Student: What is the target?

Tutor: Dynein light chain, a small protein that associates with the dynein motor and many other partners.

Student: Here is its sequence: MSMQPVLKASDISPELKNDIFAISLKAVQEFSLEREIAGVVKKELDVKHGSTWHVIVGRSFGSYVTHEKGHFMYYYIGQLAFLVFKTA

And the starting 67-residue minibinder: SPKAQLTVDVYKDENGDTIMDVELKDLKTGDTVRGSFNLDKDKELDVEMKLPSGIKIYIYSPKAKKQ

Here is the predicted structure of the unmutated complex.
């Protein structure tokens, strides 16, 4: 079964969304620990798309609620859940 | 079926600072951990939030944490 990203919610451009998926897919192929995956995704986004990005990674969370408008993306790759957003 | 509920609320406070309130709830036990972070003042977040069951999330800031 392929590890296709599953978008749950987003408020970002299509180009940025595709890049976040690509960075995240590479990260999950290279690392198994959630901490390492979150770290590399955050660092690559800061470099490529400017600071400041925040990354939350876990294996079992499902629900998500936010009131801040802006650049965010909530998605899954396999059992990993990601919340990625940019401030400032 | 998820084992935990993550709730994230991001908003501006009266000073214009961006606040992130995080709640992680174990859906089986009801155990809950909460954190509140000022993203404009606490820019160096390197946080693990962990439930007694072992379910956890990681939150990373713009400055890399040393290994």
């Amino acid at each position: 079964m392929s590890m296709q990203p599953v978008l749950k919610a987003s408020d970002i451009s299509p180009e940025l969304k595709n890049d976040i998926f690509a960075i995240s897919l590479k990260a999950v192929q290279e690392f198994s620990l959630e901490r390492e995956i979150a770290g590399v995704v955050k660092k690559e986004l800061d470099v490529k798309h400017g600071s400041t990005w925040h990354v939350i990674v876990g294996r079992s969370f499902g629900s998500y609620v936010t009131h801040e408008k802006g650049h965010f993306m909530y998605y899954y790759i396999g059992q990993l859940a990601f919340l990625v957003f940019k401030t400032a | 079926s998820p084992k935990a509920q993550l709730t994230v609320d991001v908003y501006k406070d009266e000073n214009g600072d961006t606040i992130m309130d995080v709640e992680l709830k174990d859906l089986k036990t009801g155990d809950t951990v909460r954190g509140s972070f000022n993203l404009d003042k606490d820019k160096e977040l390197d946080v693990e939030m962990k439930l007694p069951s072992g379910i956890k999330i990681y939150i990373y800031s713009p400055k890399a944490k040393k290994q």

Where do they meet?

Tutor: The binder's first and fifth strands pair with target strands around Gly62 to Thr66 and Val55 to Val57, beside the target helix bearing Arg35 and Lys42. Structures and effects alike are computed by a model, not measured. Below, edited residues are the binder's, and those they touch are the target's.

Student: Take Gln5 to Met, Asp46 to Glu and Tyr60 to Asp. Gln5 grazes Ser63, Asp46 salt-bridges Arg35, and Tyr60 contacts Arg35 and Ala38 while pairing backbones with Val55. Does predicted binding improve?

Tutor: Yes, and this becomes the best design so far. Met5 still grazes Ser63, and the salt bridge goes. Asp60 keeps the pairing and packs against Ala38, Gly39 and Lys42, whose positive charge may suit it, though no edit is isolated.

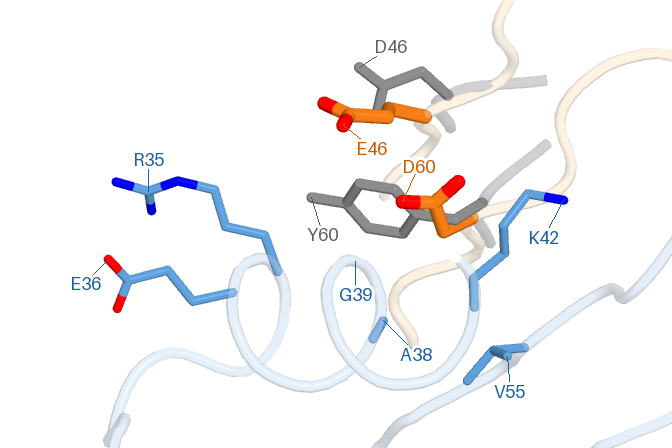
Tyr60 to Asp and Asp46 to Glu near Arg35 and Lys42, with old side chains gray, new ones orange and target residues blue. In every panel, a dashed line is a polar contact in that particular model; the text goes by what most predictions agree on, which may be fewer bonds.

Student: Lys3 rests on Ser60, while Asp9 has no steady partner. Do Lys3 to Glu and Asp9 to His weaken or strengthen the modelled grip?

Tutor: Neither, so they aren't kept. Glu3 bonds backbone to backbone with Ser60, and His9 only brushes Thr66.

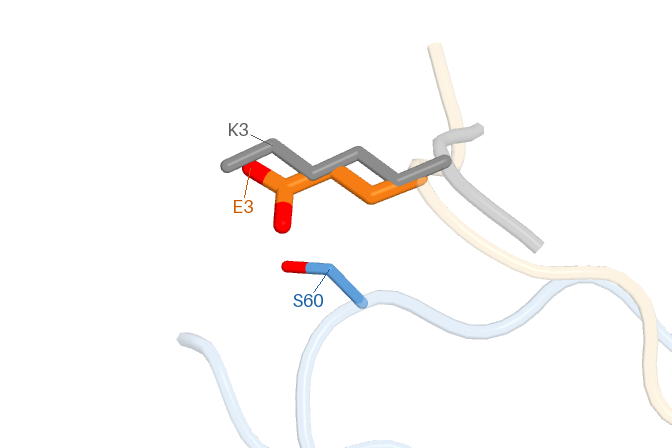
Lys3 to Glu beside target Ser60.

Student: Assume Leu6 to Trp, Leu39 to Glu and Lys63 to Arg. Leu6 packs against Ile56 and Phe61, Leu39 against His54, and Lys63 against nothing steadily. Is binding predicted to drop?

Tutor: Yes, sharply, leaving no reliable pose. Tryptophan may crowd its hydrophobic site, and glutamate puts charge on a packing surface.

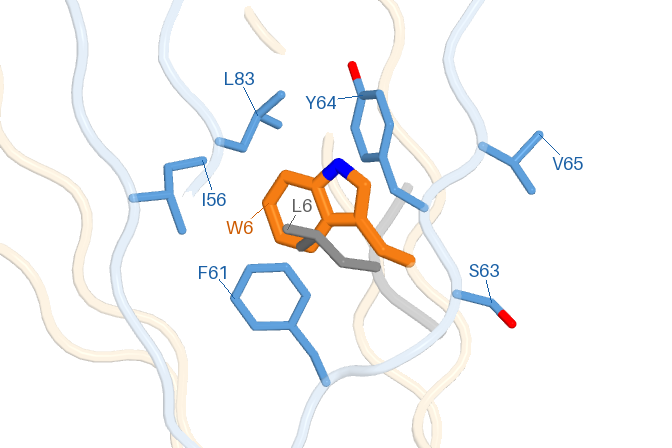
Leu6 to Trp, overlaid on the earlier pose near target Ile56 and Phe61.

Student: Could Leu6 to Phe, Leu24 to Ile and Leu39 to Phe cost predicted grip? Of these leucines, only Leu24 lacks steady target contact.

Tutor: Yes, it loosens greatly, and placement becomes uncertain. All remain hydrophobic, so shape may matter, at the interface or within the binder.

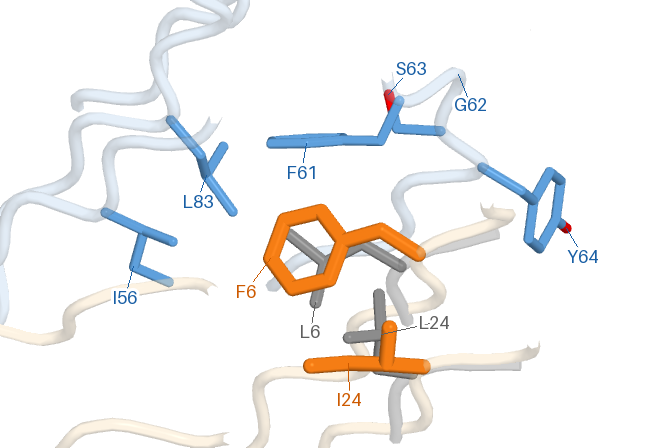
Leu6 to Phe and Leu24 to Ile, with target Ile56 and Phe61.

Student: Pro2 touches Gly62, Ser61 hydrogen-bonds to His54, and Pro62 skims Lys42 and Thr52 through His54. After Pro2 to Ala, Ser61 to Tyr and Pro62 to Asp, is predicted binding worse than for the best design so far?

Tutor: Yes, worse. Ala2 and Asp62 make only glancing contacts. Tyr61 packs against His54 without the hydrogen bond, a plausible cost.

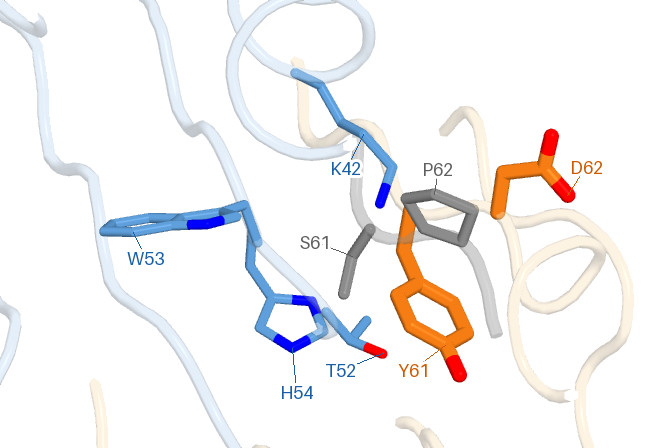
Pro62 to Asp and Ser61 to Tyr near target Lys42 and His54.

Student: Evaluate Leu24 to Glu, off the interface, with Leu39 to Phe, at the His54 contact: better, worse or equivalent?

Tutor: Predicted far worse, with no dependable pose. Glutamate might disturb the binder's fold, or phenylalanine might fit poorly against His54.

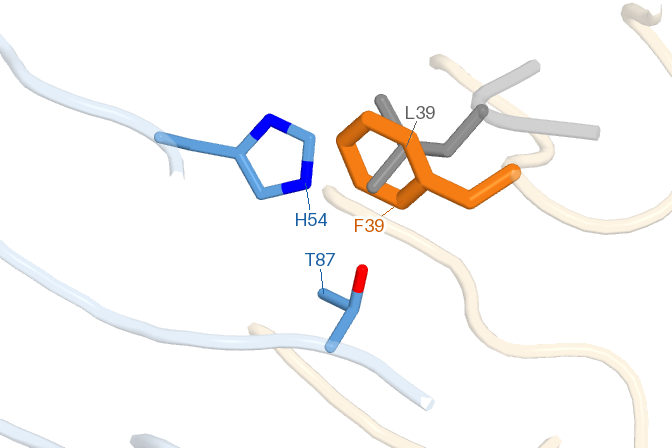
Leu39 to Phe near target His54 and Thr87.

Student: Ala4 pairs with Gly62, Val8 bonds to Thr66 and packs against Leu83 and Phe85, and Lys56 grazes Gly58 and Arg59. Do Ala4 to Lys, Val8 to Thr and Lys56 to Tyr improve predicted binding?

Tutor: No, it gets much worse, and the pose is unresolved. Threonine resembles valine in shape, but its hydroxyl may be unwelcome among hydrophobic neighbors.

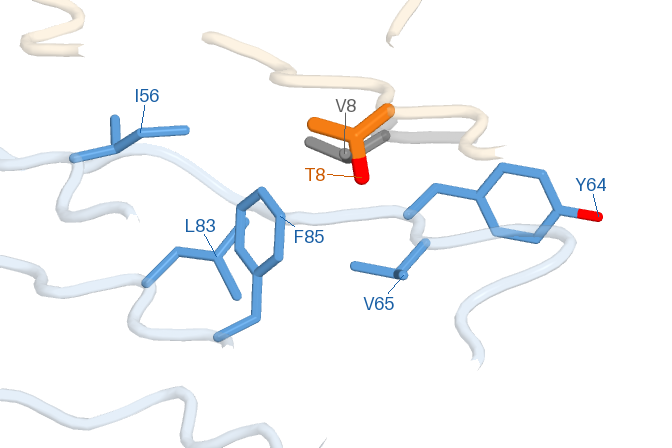
Val8 to Thr near target Leu83 and Phe85.

Student: Do Ala4 to His, Leu6 to Met and Tyr58 to Asn weaken or strengthen the modelled grip? Besides the Gly62 and Ile56/Phe61 contacts, this involves Tyr58, which lies against Glu34 and Arg35 and pairs with Val57.

Tutor: They weaken it greatly, and no trustworthy pose remains. Both pairing strands change, so the cause is unclear.

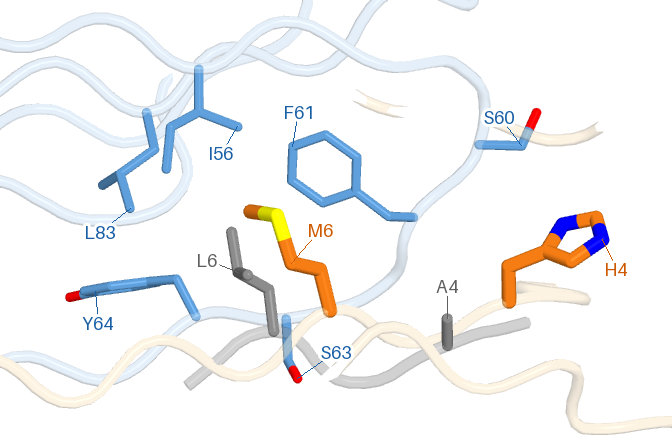
Leu6 to Met and Ala4 to His near target Ile56 and Phe61.

Student: Assume Val8 to His, against Leu83 and Phe85, and Lys63 to Leu, without steady contacts. Is binding predicted to drop?

Tutor: Yes. His8 keeps those contacts and adds a hydrogen bond to His67, while Leu63 stays uninvolved. Perhaps the bond cannot repay burying a polar ring.

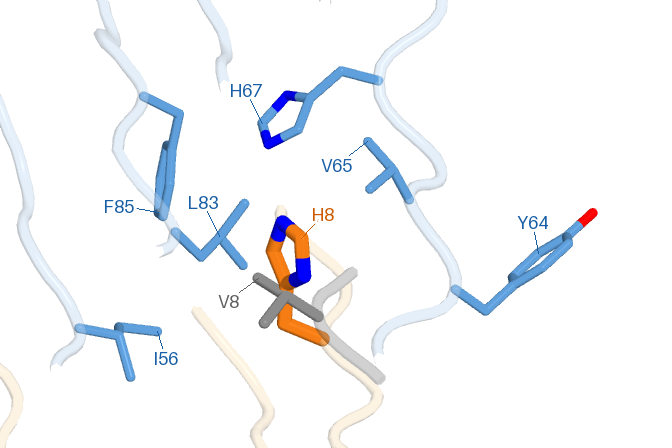
Val8 to His near target His67, Leu83 and Phe85.

Student: Ile57 packs against Ile56 and Phe61, and Asp60 against Ala38, Gly39 and Lys42. Could Ile57 to Glu and Asp60 to Tyr cost predicted grip?

Tutor: Yes, it loosens. Glu57 trades hydrophobic packing for a hydrogen bond to Gly58's backbone, and Tyr60 bonds to Lys43 but leaves Lys42. Either loss could matter.

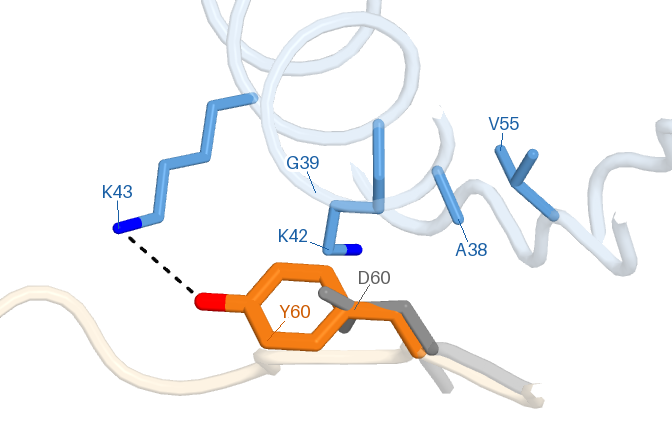
Asp60 to Tyr near target Lys42 and Lys43.

Student: Ala4 pairs with Gly62, and Met5 skims Ser63. Is predicted binding worse after Ala4 to Asp and Met5 to Gln?

Tutor: Yes, worse. Gln5 still skims Ser63. Asp4 bonds to Gly62's backbone and meets Phe61, probably a poor neighbor for a charge. Binder Asp60 also leaves Lys42.

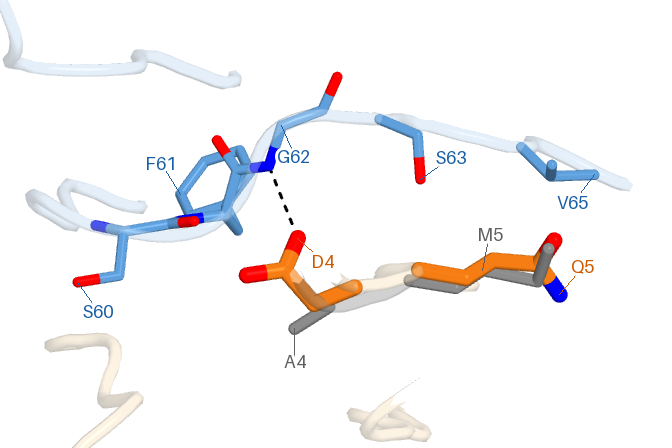
Ala4 to Asp and Met5 to Gln near target Phe61 and Ser63.

Student: Evaluate Val8 to Phe, at Leu83 and Phe85, with Ser61 to Thr, at the His54 hydrogen bond: better, worse or equivalent?

Tutor: Far worse in the prediction, with no settled pose. The ring may be too bulky, though threonine's extra methyl could also interfere.

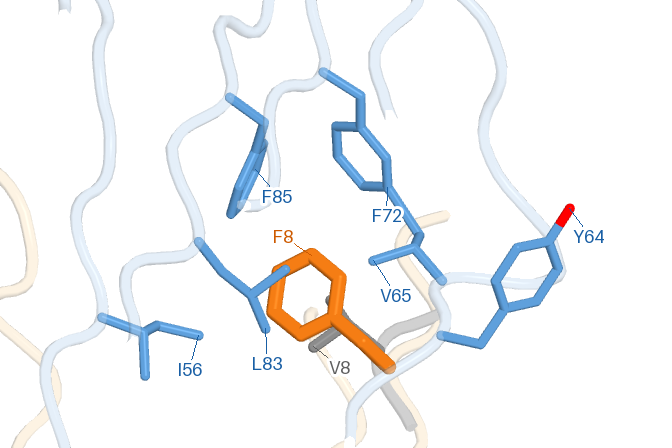
Val8 to Phe near target Ile56, Leu83 and Phe85.

Student: Do Lys56 to Tyr, Tyr58 to Lys and Asp60 to Gln improve predicted binding? Lys56 brushes Gly58 and Arg59, while the others lie along the helix.

Tutor: No, it worsens. Tyr56 gains a hydrogen bond to Glu34, but Lys58 loses Glu34 and Gln60 loses Lys42. Lysine beside Arg35 may also bring repulsion.

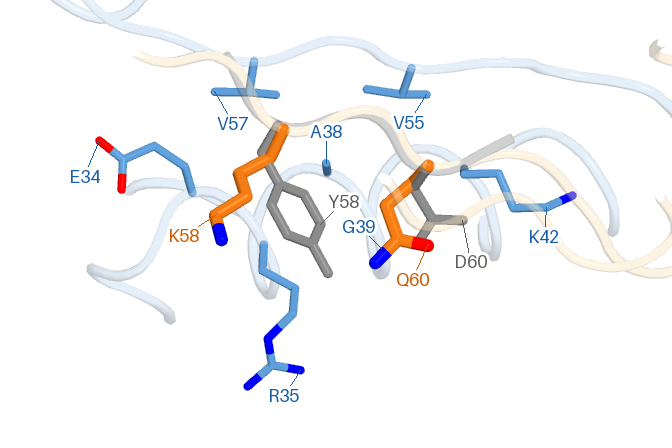
Asp60 to Gln and Tyr58 to Lys near target Glu34, Arg35 and Lys42.

Student: Leu6 and Val8 face the hydrophobic residues, and Tyr58 faces Glu34 and Arg35. Do Leu6 to Glu, Val8 to Thr and Tyr58 to Phe weaken or strengthen the modelled grip?

Tutor: They weaken it severely, leaving the pose in doubt. Burying a charge and a hydroxyl is the likeliest cost.

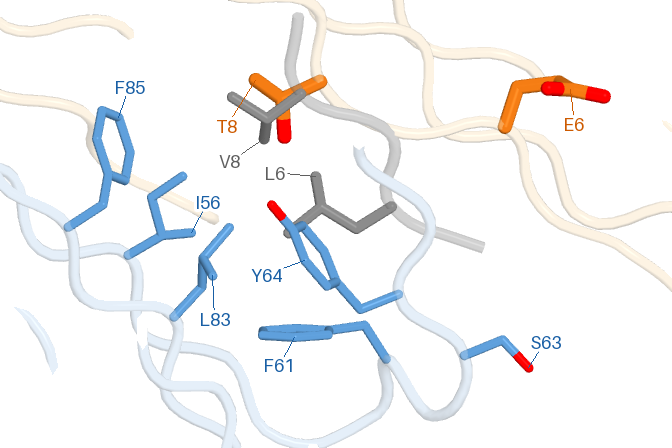
Val8 to Thr and Leu6 to Glu, overlaid on the earlier pose near target Phe61 and Phe85.

Student: Assume Val10 to His, Asp60 to Tyr and Ser61 to Val, where the old residues touch Phe85, the helix and His54, respectively. Is binding predicted to drop?

Tutor: Yes. His10 and Tyr60 preserve those contacts, but Val61 loses His54. The missing serine hydroxyl or aspartate charge could explain it.

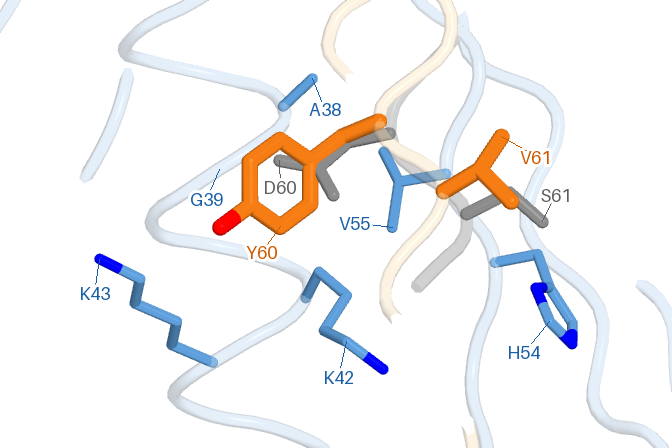
Asp60 to Tyr and Ser61 to Val near target Lys42 and His54.

Student: Could Leu6 to Phe, Leu24 to Tyr and Leu39 to Met cost predicted grip? Leu6 meets Ile56 and Phe61, Leu39 meets His54, and Leu24 has no steady partner.

Tutor: Yes, a great deal, and no credible pose emerges. These leucines may be hard to replace, though none is changed alone.

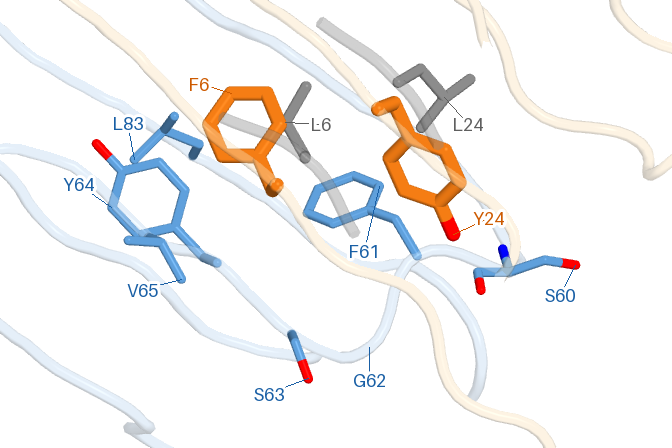
Leu6 to Phe and Leu24 to Tyr, overlaid on the earlier pose near target Phe61 and Leu83.

Student: Lys3 rests on Ser60, and Pro62 skims Lys42 and Thr52 through His54. Is predicted binding worse after Lys3 to Glu and Pro62 to Ala?

Tutor: No, far better, making this the best design so far. Glu3 pairs with Ser60, and Ala62's backbone hydrogen-bonds to Lys42. Glu3 appeared in a neutral design, so alanine may matter more, perhaps by letting the loop settle as aspartate did not.

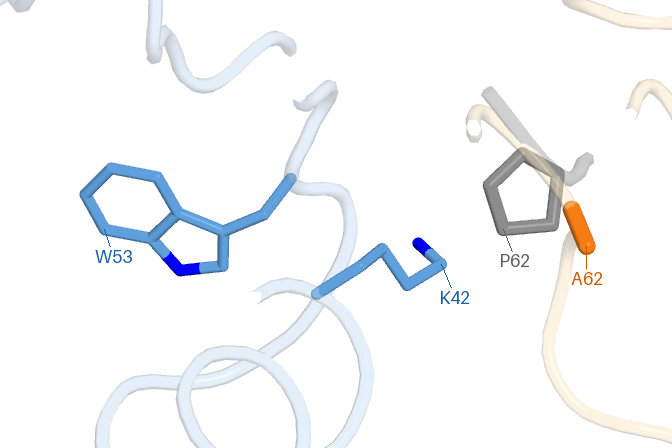
Pro62 to Ala near target Lys42 and Trp53.

Student: Now Pro2 packs against Phe61 and Gly62, Asp9 hydrogen-bonds to Thr66, and Ile55 has no steady contact. Evaluate Pro2 to Leu, Asp9 to His and Ile55 to Tyr: better, worse or equivalent?

Tutor: Predicted better, so it becomes the best design so far. Leu2 touches Gly62, His9 packs against Thr66, and Tyr55 lies against Arg59 and bonds to its backbone. That added contact may help, but credit can't be assigned.

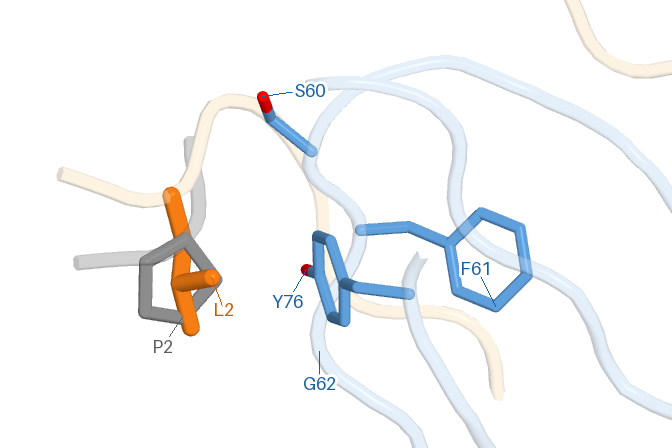
Pro2 to Leu near target Phe61 and Gly62.

Student: Val8 packs against Leu83 and Phe85, Ile59 against Ile56, and Ala62 bonds to Lys42. Do Val8 to Phe, Ile59 to Val and Ala62 to Gly improve predicted binding?

Tutor: No, it becomes far worse. The contacts persist, and Phe8 adds Ile56 and Val65, so they don't explain it. Crowding or a floppier loop might.

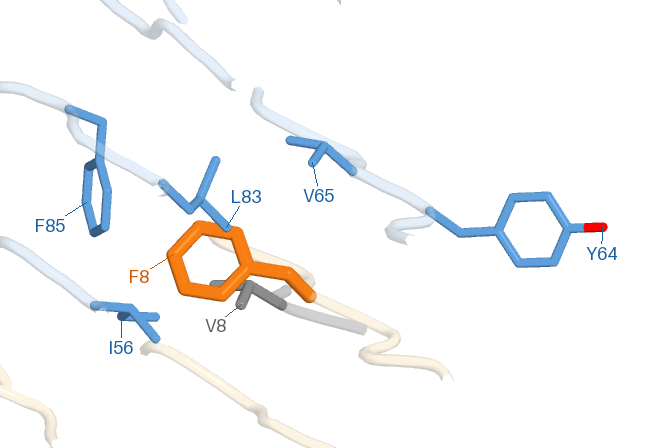
Val8 to Phe near target Ile56, Val65 and Phe85.

Student: Which design is best overall?

Tutor: The one carrying Leu2, Glu3, Met5, His9, Glu46, Tyr55, Asp60 and Ala62. It is predicted to bind far better than the start, with a confidently modelled interface.

Its sequence is: SLEAMLTVHVYKDENGDTIMDVELKDLKTGDTVRGSFNLDKDKELEVEMKLPSGYKIYIDSAKAKKQ

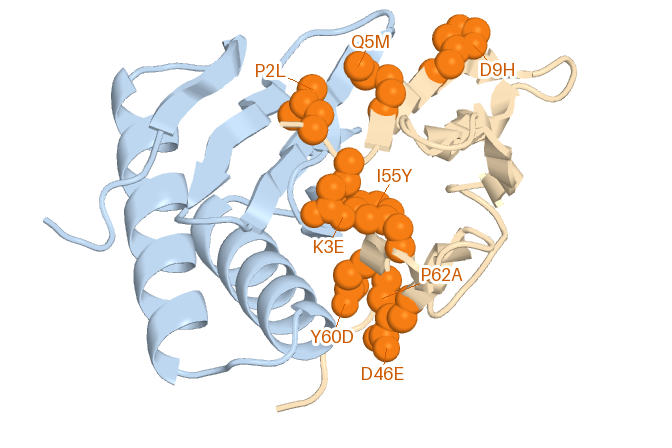
The final complex, target pale blue and binder pale orange, with changed side chains as orange spheres.

Student: What does this target want from a binder?

Tutor: The predictions favor two backbone-paired strands with medium-sized aliphatic side chains: binder Leu6, Val8, Ile57 and Ile59 against the target's Ile56, Phe61, Leu83 and Phe85. Around these, they favor binder Leu39 and a small hydrogen-bonding Ser61 at target His54, Tyr58 along the target helix, Asp60 and Ala62 near target Lys42, and Tyr55 at target Arg59.

Because edits come in groups, each preference is an inference. The predictions argue against aromatic or polar replacements at binder positions 6 and 8, charge at 4 or 57, and disturbing binder Leu24 and Leu39. Above all, they discourage trading well-fitted hydrophobic packing for an extra hydrogen bond.